# Design review of a nanobody against 3-demethylubiquinone-9 3-methyltransferase

The target was 3-demethylubiquinone-9 3-methyltransferase from Coriobacteriia.

Target sequence, possibly a single domain: MRDNEHSQYQTVLPGDTGAPEYGELQHLVDGLFEDDPKRLVSKIDVLVRADIEGICGDLREVVDLLPGGRYTRRRLCDQMNSIITAHGWGYSYGTVY

Starting nanobody: DVQLVESGGGLVQPGGSLRLSCAASGRTDSIAAMGWFRQAPGKEREFIGAITFESGFRYYALSEKGRFTISRDNSKNTLYLQMNSLRPEDTAVYYCAAIELSPYNENRLTWYWGQGTLVTVSS

The predicted pose of the binder on its target:
């Protein structure tokens, strides 16, 4: 067992967030509804904002897997959280509200 | 293909206002969104704001809230950027972008860019 590499592997303390991208989906959701909290957004609206904010990798897959249709904030968050939970990504990337 | 031509740039004094226009031409019926970006010398291209066409949803970079306004004309072929309370740090080349849904992958977007219009804010 290589001791220096395993010591660096253990530098993450309990309670730290997971991946560096943690919170990026929350920022995306906040931006979609900032100007009008009661707005209905479409999947296209989410895709455009995701591109502008540079959402990629696992988090982009959450956006890609959204069904087509129109979303309230609550329904969008529920759908995103279902996808996040199905992939086991809650610790790494957080859930949204 | 989509072609974008920006206009309205120029020299303006601090505290002044300027309105930029972006005319889209070519295959415009598939455009899903348009937006404005800027690039100051030696800096990365920076998002200003965008409008999505299906919902009419407008959103802005947080730092530009309250000073800049994006609008479209009735034809949907022209995007505007109204800039107020201009400062020397707003000096940049301003770029229009158009975004369409890829015909080959419904989860991917194709971006088109104009050549830019220079805005100089100086006394």
């Amino acid at each position: 067992m290589r001791d220096n590499e395993h010591s660096q592997y253990q530098t993450v303390l309990p309670g730290d967030t997971g991946a560096p991208e943690y919170g990026e989906l929350q920022h995306l959701v906040d931006g979609l509804f900032e100007d009008d909290p009661k707005r209905l957004v479409s999947k296209i609206d989410v895709l455009v904002r995701a591109d502008i904010e540079g959402i990629c990798g696992d988090l982009r897959e959450v956006v890609d897997l959204l069904p087509g249709g129109r979303y309230t904030r609550r329904r969008l968050c529920d759908q995103m959280n279902s996808i996040i939970t199905a992939h086991g990504w809650g610790y790494s990337y957080g859930t949204v509200y | 293909d989509v072609q974008l031509v920006e206009s309205g740039g120029g020299l303006v004094q601090p505290g002044g206002s300027l309105r930029l226009s972006c005319a889209a031409s070519g295959r415009t019926d598939s455009i899903a969104a348009m937006g404005w970006f800027r690039q100051a010398p030696g800096k990365e291209r920076e998002f200003i704001g965008a409008i999505t066409f299906e919902s009419g949803f407008r959103y802005y970079a947080l730092s530009e809230k309250g000073r800049f306004t994006i609008s479209r004309d009735n034809s949907k072929n022209t995007l505007y950027l109204q800039m107020n309370s201009l400062r020397p740090e707003d000096t940049a080349v301003y770029y229009c972008a158009a975004i369409e849904l890829s015909p080959y992958n419904e989860n991917r977007l194709t971006w088109y860019w104009g050549q830019g219009t220079l805005v100089t804010v100086s006394s």

All structures and binding effects here were computed, and only experiments could confirm them.

## CDR2 and CDR3 along the target's Lys43–Ile52 helix

The first variant combined Arg58Lys and Leu101Met in the binder (numbered sequentially), where Arg58 had grazed target Asp35 and Leu101 target Leu47. Predicted engagement remained steady, and the starting design stayed the baseline. Lys58 made no lasting contact, while Met101 settled against target Ile44 and Leu47, apparently to little benefit.

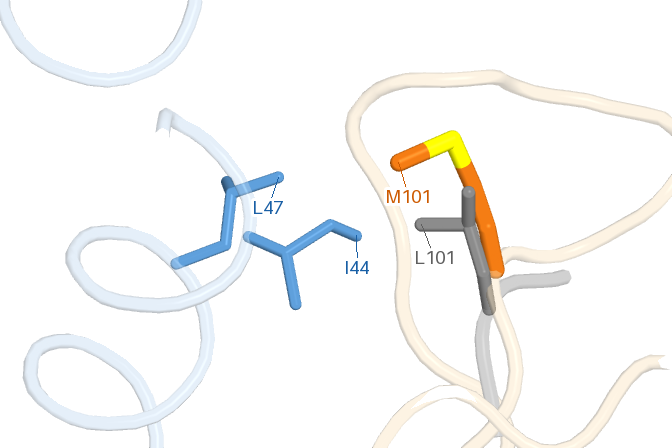
Leu101Met is shown beside target Ile44 and Leu47, with the old side chain gray, the new one orange and target residues blue. Dashes in these pictures mark polar contacts in a single prediction; a bond that most other predictions lack is treated as absent in the text.

Arg108Ser and Leu109Tyr replaced an arginine salt-bridged to target Asp64, though close to target Arg60, and a leucine resting on target Leu47, Val48 and Asp51. Interaction was predicted to be strongly disfavoured, and both mutations were dropped. No reliable binding arrangement emerged. The ring may have been too bulky, or the salt bridge may have been needed.

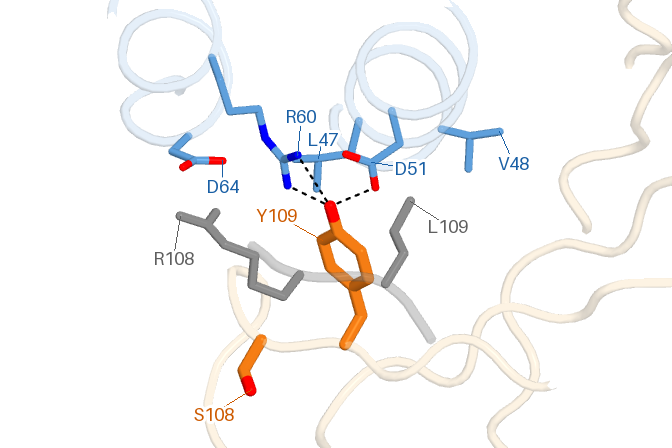
Leu109Tyr and Arg108Ser are shown with target Leu47, Val48, Asp51, Arg60 and Asp64.

The binder was next changed by Thr52Trp and Arg58Lys. Thr52 had hydrogen-bonded to target Asp45 and touched Val48, while Arg58 only skimmed target Asp35. Predicted binding was impaired, so the baseline stood. Trp52 touched both of the threonine's partners without the hydrogen bond, binder Ala33 left target Val48, and binder Glu54 lost its bond to target Ser42. Since Arg58Lys had been tolerated earlier, tryptophan's bulk was the likelier cause.

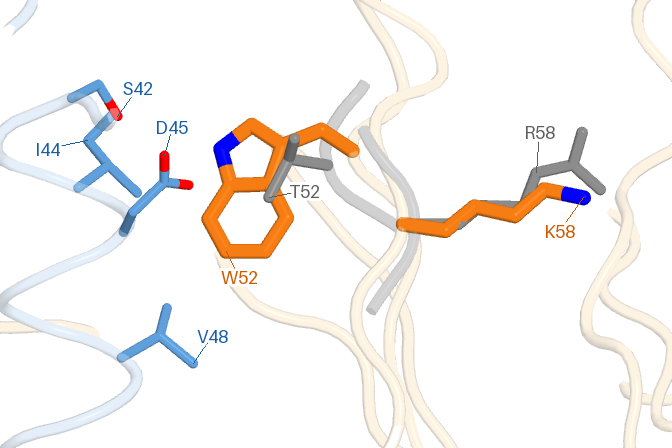
Thr52Trp and Arg58Lys are shown with target Ser42, Ile44, Asp45 and Val48, the old binder overlaid on the new pose.

## Around target Asp45, Lys43 and Asp64

Tyr59Gln and Asn107Gln altered a tyrosine lying against target Arg49 and Ile52, and an asparagine that hydrogen-bonded to target Lys43 and Arg60 and touched Asp64. The variant came out level with the baseline in the predictions and was not kept. Gln59 hydrogen-bonded to target Arg49 and the Asp45 backbone. Gln107 retained its backbone bond to target Arg60 but traded Lys43 for the Asp64 backbone. The new bonds may have offset contacts lost here and at target Val48 and Ser42.

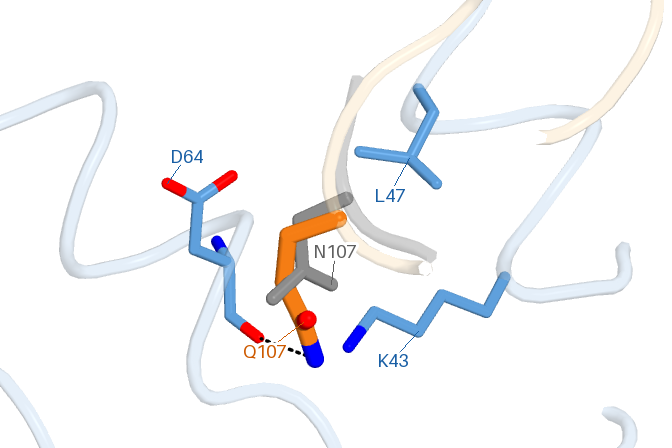
Asn107Gln is shown with target Lys43, Leu47 and Asp64.

Thr52Ser and Asn107Lys changed the threonine on target Asp45 and Val48 and the asparagine bonded to target Lys43. The pair was predicted to be affinity-lowering and was set aside. Ser52 kept the bond to target Asp45 but lost Val48, and Lys107 no longer bonded to target Lys43. Either the missing methyl group or a positive charge near that target lysine could have been responsible.

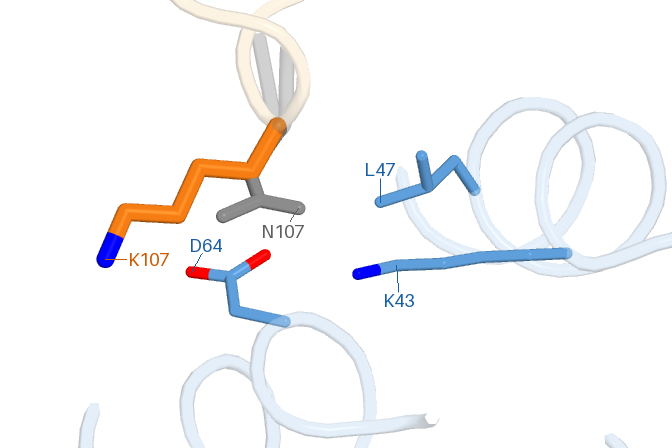
Asn107Lys is shown with target Lys43, Leu47 and Asp64.

## The target's Arg39 loop and the neighbouring helices

Phe57Asp and Trp111Arg replaced two aromatics: Phe57 had leaned on target Leu32 and Arg39, and Trp111 had covered target Asp51 and Ile52, hydrogen-bonding to the former. As a result, computed affinity decreased, and neither was retained. Asp57 formed a salt bridge with target Arg39, as did Arg111 with target Asp51, but binder Ile99 and Leu109 left target Val48. The ion pairs probably did not repay the lost nonpolar contact.

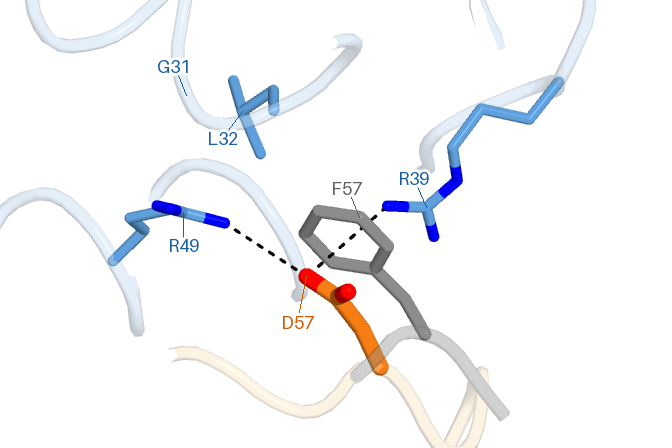
Phe57Asp is shown with target Gly31, Leu32, Arg39 and Arg49.

Thr52Leu and Phe57Ile put aliphatic side chains where threonine had met target Asp45 and Val48, and phenylalanine target Leu32 and Arg39. Modelled engagement stayed about the same, leaving the baseline in place. Both new residues kept those partners, although Leu52 could not hydrogen-bond to target Asp45. Neither that bond nor the aromatic ring appeared essential.

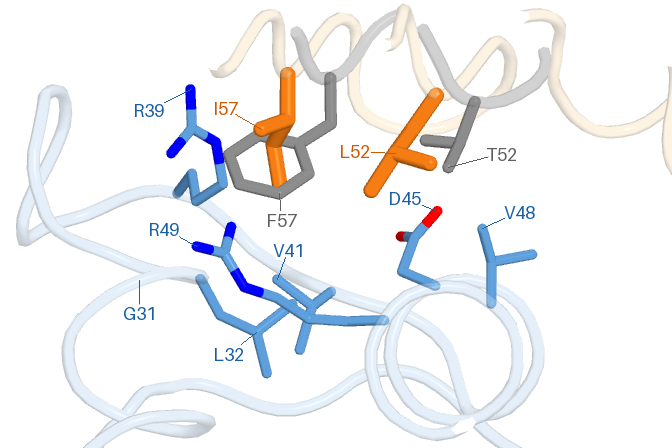
Phe57Ile and Thr52Leu are shown with target residues including Leu32, Arg39, Asp45 and Val48.

Ser55Gln lengthened a residue hydrogen-bonded to target Asp45, and Leu109Ile reshaped the one on target Leu47, Val48 and Asp51. Interaction was disfavoured in the prediction, and the variant was discarded. Gln55 added bonds to target Arg70 and the Leu40 backbone, but Ile109 lost target Val48 and the binder shifted. A poorer fit may have outweighed the extra bonds.

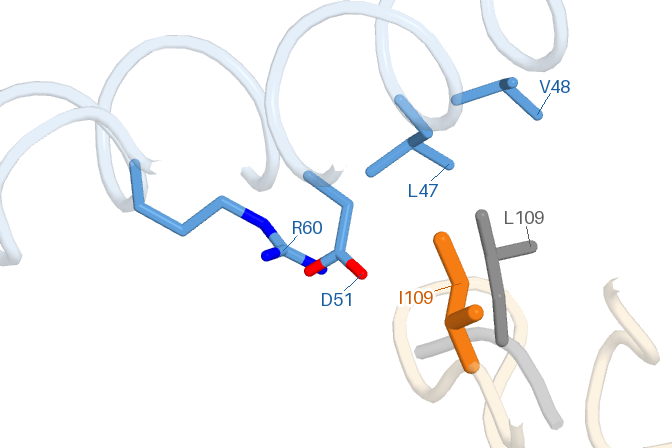
Leu109Ile is shown with target Leu47, Val48, Asp51 and Arg60.

Phe57Lys and Arg108Tyr changed the ring on target Leu32 and Arg39 and the arginine paired with target Asp64. What followed was a predicted impairment, so the baseline remained. Lys57 kept only target Arg39, itself positively charged, and Tyr108 found no stable partner. Losing either the nonpolar contact or the salt bridge could explain the decline.

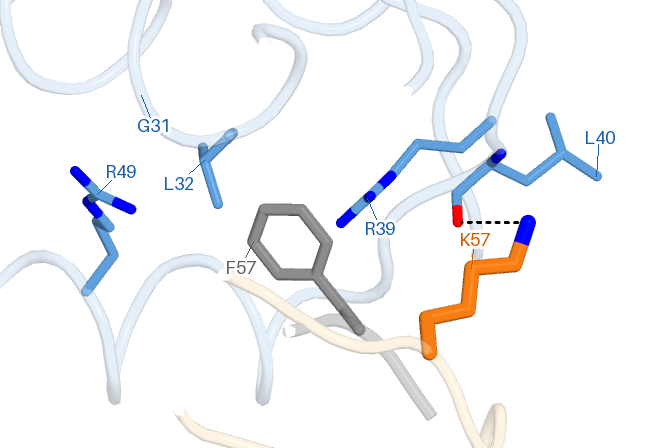
Phe57Lys is shown with target residues including Leu32, Arg39 and Arg49.

Ala32Gly removed a methyl group in faint contact with target Ile44, while Asn107Asp charged the residue that met target Lys43, Arg60 and Asp64. The variant was computed to fall behind the baseline and was dropped. Gly32 had no persistent contact, and Asp107 formed a salt bridge with target Lys43 but lost its other partners. An acid may have been unwelcome so near target Asp64, though the glycine could also have contributed.

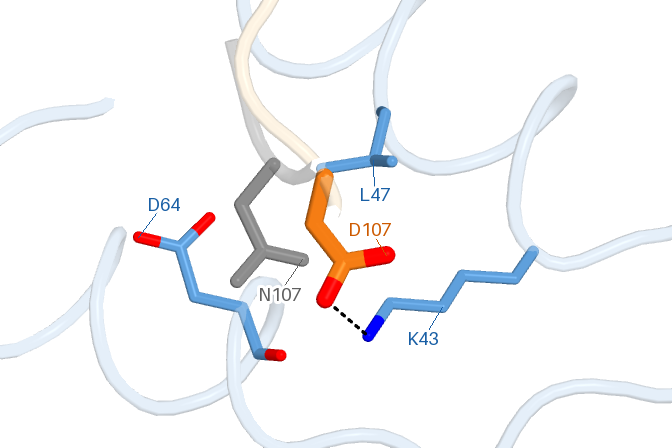
Asn107Asp is shown with target Lys43, Leu47 and Asp64.

Phe57Ile and Trp111Tyr reduced the side chains on target Leu32 and Arg39 and on target Asp51 and Ile52, respectively. The pair was predicted to be affinity-enhancing and became the baseline. Ile57 lay against target Arg39, Val41 and Asp45, and Tyr111 kept just the hydrogen bond to target Asp51. Binder Ala32 now rested on target Ile44, and binder Ser55 bonded to the target's Leu40 backbone. The smaller residues may have let the binder seat more closely.

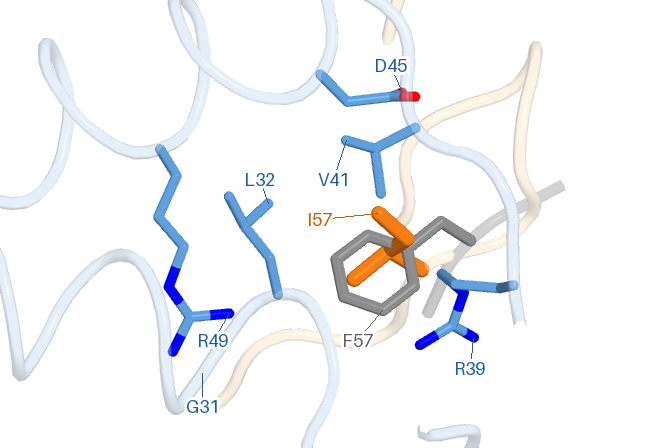
Phe57Ile is shown with target residues including Leu32, Arg39, Val41 and Asp45.

## Around target Ile44 and Leu47

Leu101Pro and Tyr111Trp changed a leucine now touching target Ile44 and the tyrosine bonded to target Asp51. Predicted affinity held, and the baseline kept Leu101 and Tyr111. Pro101 scarcely reached target Ile44, while Trp111 regained its packing against target Asp51 and Ile52. This hinted that Ile57 had mattered more in the previous variant, although the two mutations here might have cancelled out.

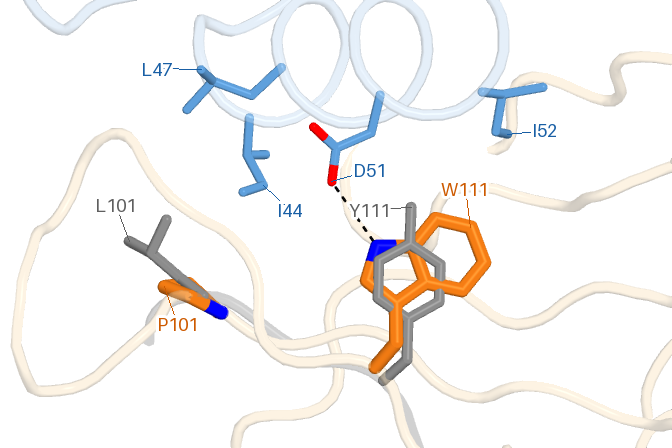
Tyr111Trp and Leu101Pro are shown with target Ile44, Leu47, Asp51 and Ile52.

Ala32Val and Thr52Val replaced the alanine on target Ile44 and the threonine that bonded to target Asp45 and touched Val48. Modelled engagement intensified, and both mutations joined the baseline. Both valines contacted target Ile44, and Val52 also lay against target Asp45 and Val48. Binder Tyr59 gained a hydrogen bond to target Asp45, while bonds to target Ser42 and Leu40 disappeared. Better nonpolar coverage of the helix was a plausible cause, though neither valine was tested alone.

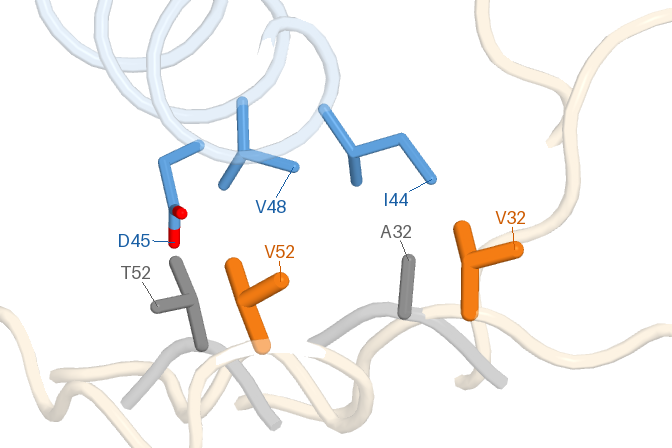
Thr52Val and Ala32Val are shown with target Ile44, Asp45 and Val48.

Arg58Ile and Glu106Pro altered an arginine with no regular partner and a glutamate that only brushed target Leu47. Predicted interaction was essentially unaffected, and neither was adopted. The new residues were similarly uninvolved, although binder Leu109 regained target Leu47. Both positions were probably too peripheral to matter much.

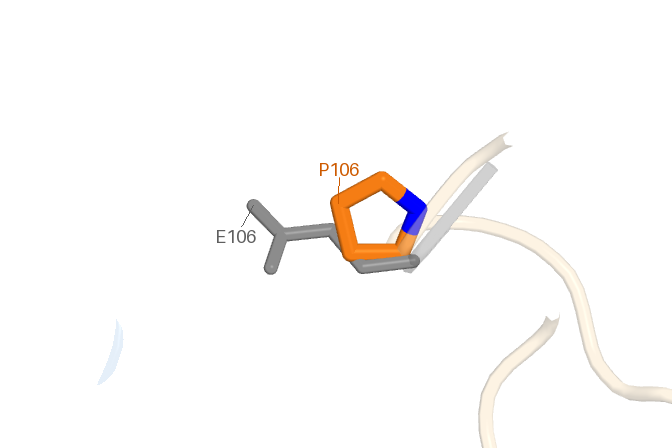
Glu106Pro is shown with no target residue near enough to be drawn.

## Binder position 57 and the contacts on the target helix

Ile57Lys and Leu109Trp changed the isoleucine against target Arg39 and the leucine against target Val48 and Asp51. Severe impairment of binding was predicted, and the baseline stood. The binder could not be placed with confidence, so no contacts explained the result. As with Leu109Tyr, a large ring may have crowded the helix, and Lys57 may have been repelled by target Arg39.

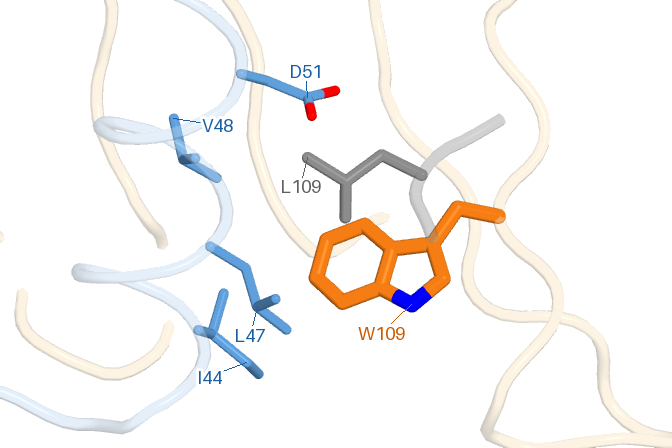
Leu109Trp is shown with target Ile44, Leu47, Val48 and Asp51, the variant overlaid on the earlier design's pose.

Val32Glu and Ile57Glu put acids in place of the residues touching target Ile44 and Arg39, respectively. The variant came out far behind the baseline in the predictions and was rejected. Glu32 still touched target Ile44, and Glu57 formed a salt bridge with target Arg39 but sat near Asp36. Charge against a nonpolar surface and repulsion between acids were both plausible costs.

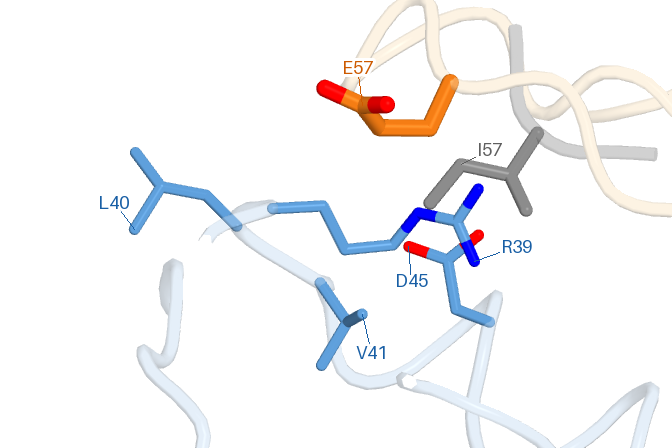
Ile57Glu is shown with target Arg39, Leu40, Val41 and Asp45.

## The whole interface

The best design carried Ala32Val, Thr52Val, Phe57Ile and Trp111Tyr. It was predicted to bind far better than the starting nanobody, with a confidently modelled interface.

Final sequence: DVQLVESGGGLVQPGGSLRLSCAASGRTDSIVAMGWFRQAPGKEREFIGAIVFESGIRYYALSEKGRFTISRDNSKNTLYLQMNSLRPEDTAVYYCAAIELSPYNENRLTYYWGQGTLVTVSS

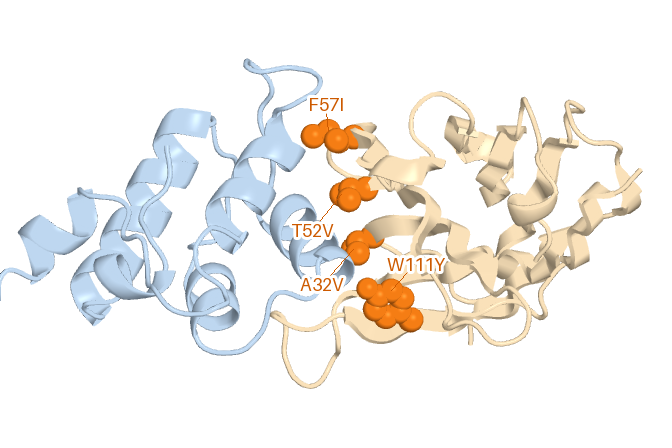
The final complex is shown with the target pale blue, the binder pale orange and the side chains that differ from the start as orange spheres.

The predictions favoured compact, nonpolar binder residues: valines at 32 and 52 over the target's Ile44–Val48 surface, isoleucine at 57 against target Arg39, and leucine at 109 on target Val48 and Asp51. Around these, the best design had hydrogen bonds from Ser55 and Tyr59 to target Asp45, from Asn107 to target Lys43 and Arg60, and from Tyr111 to target Asp51, where tryptophan also seemed acceptable. Binder Arg108 appeared worth keeping for its salt bridge to target Asp64. Binder Phe47, on target Ile52, and binder Lys65, paired with target Glu34 and Asp35, were never varied.

The predictions disfavoured variants with charge at binder positions 32, 57 or 107, tryptophan or serine at 52, or a replacement for Leu109, especially an aromatic one. New salt bridges did not rescue variants that gave up nonpolar contact. Because mutations always came in pairs, these preferences for single positions remain inferences.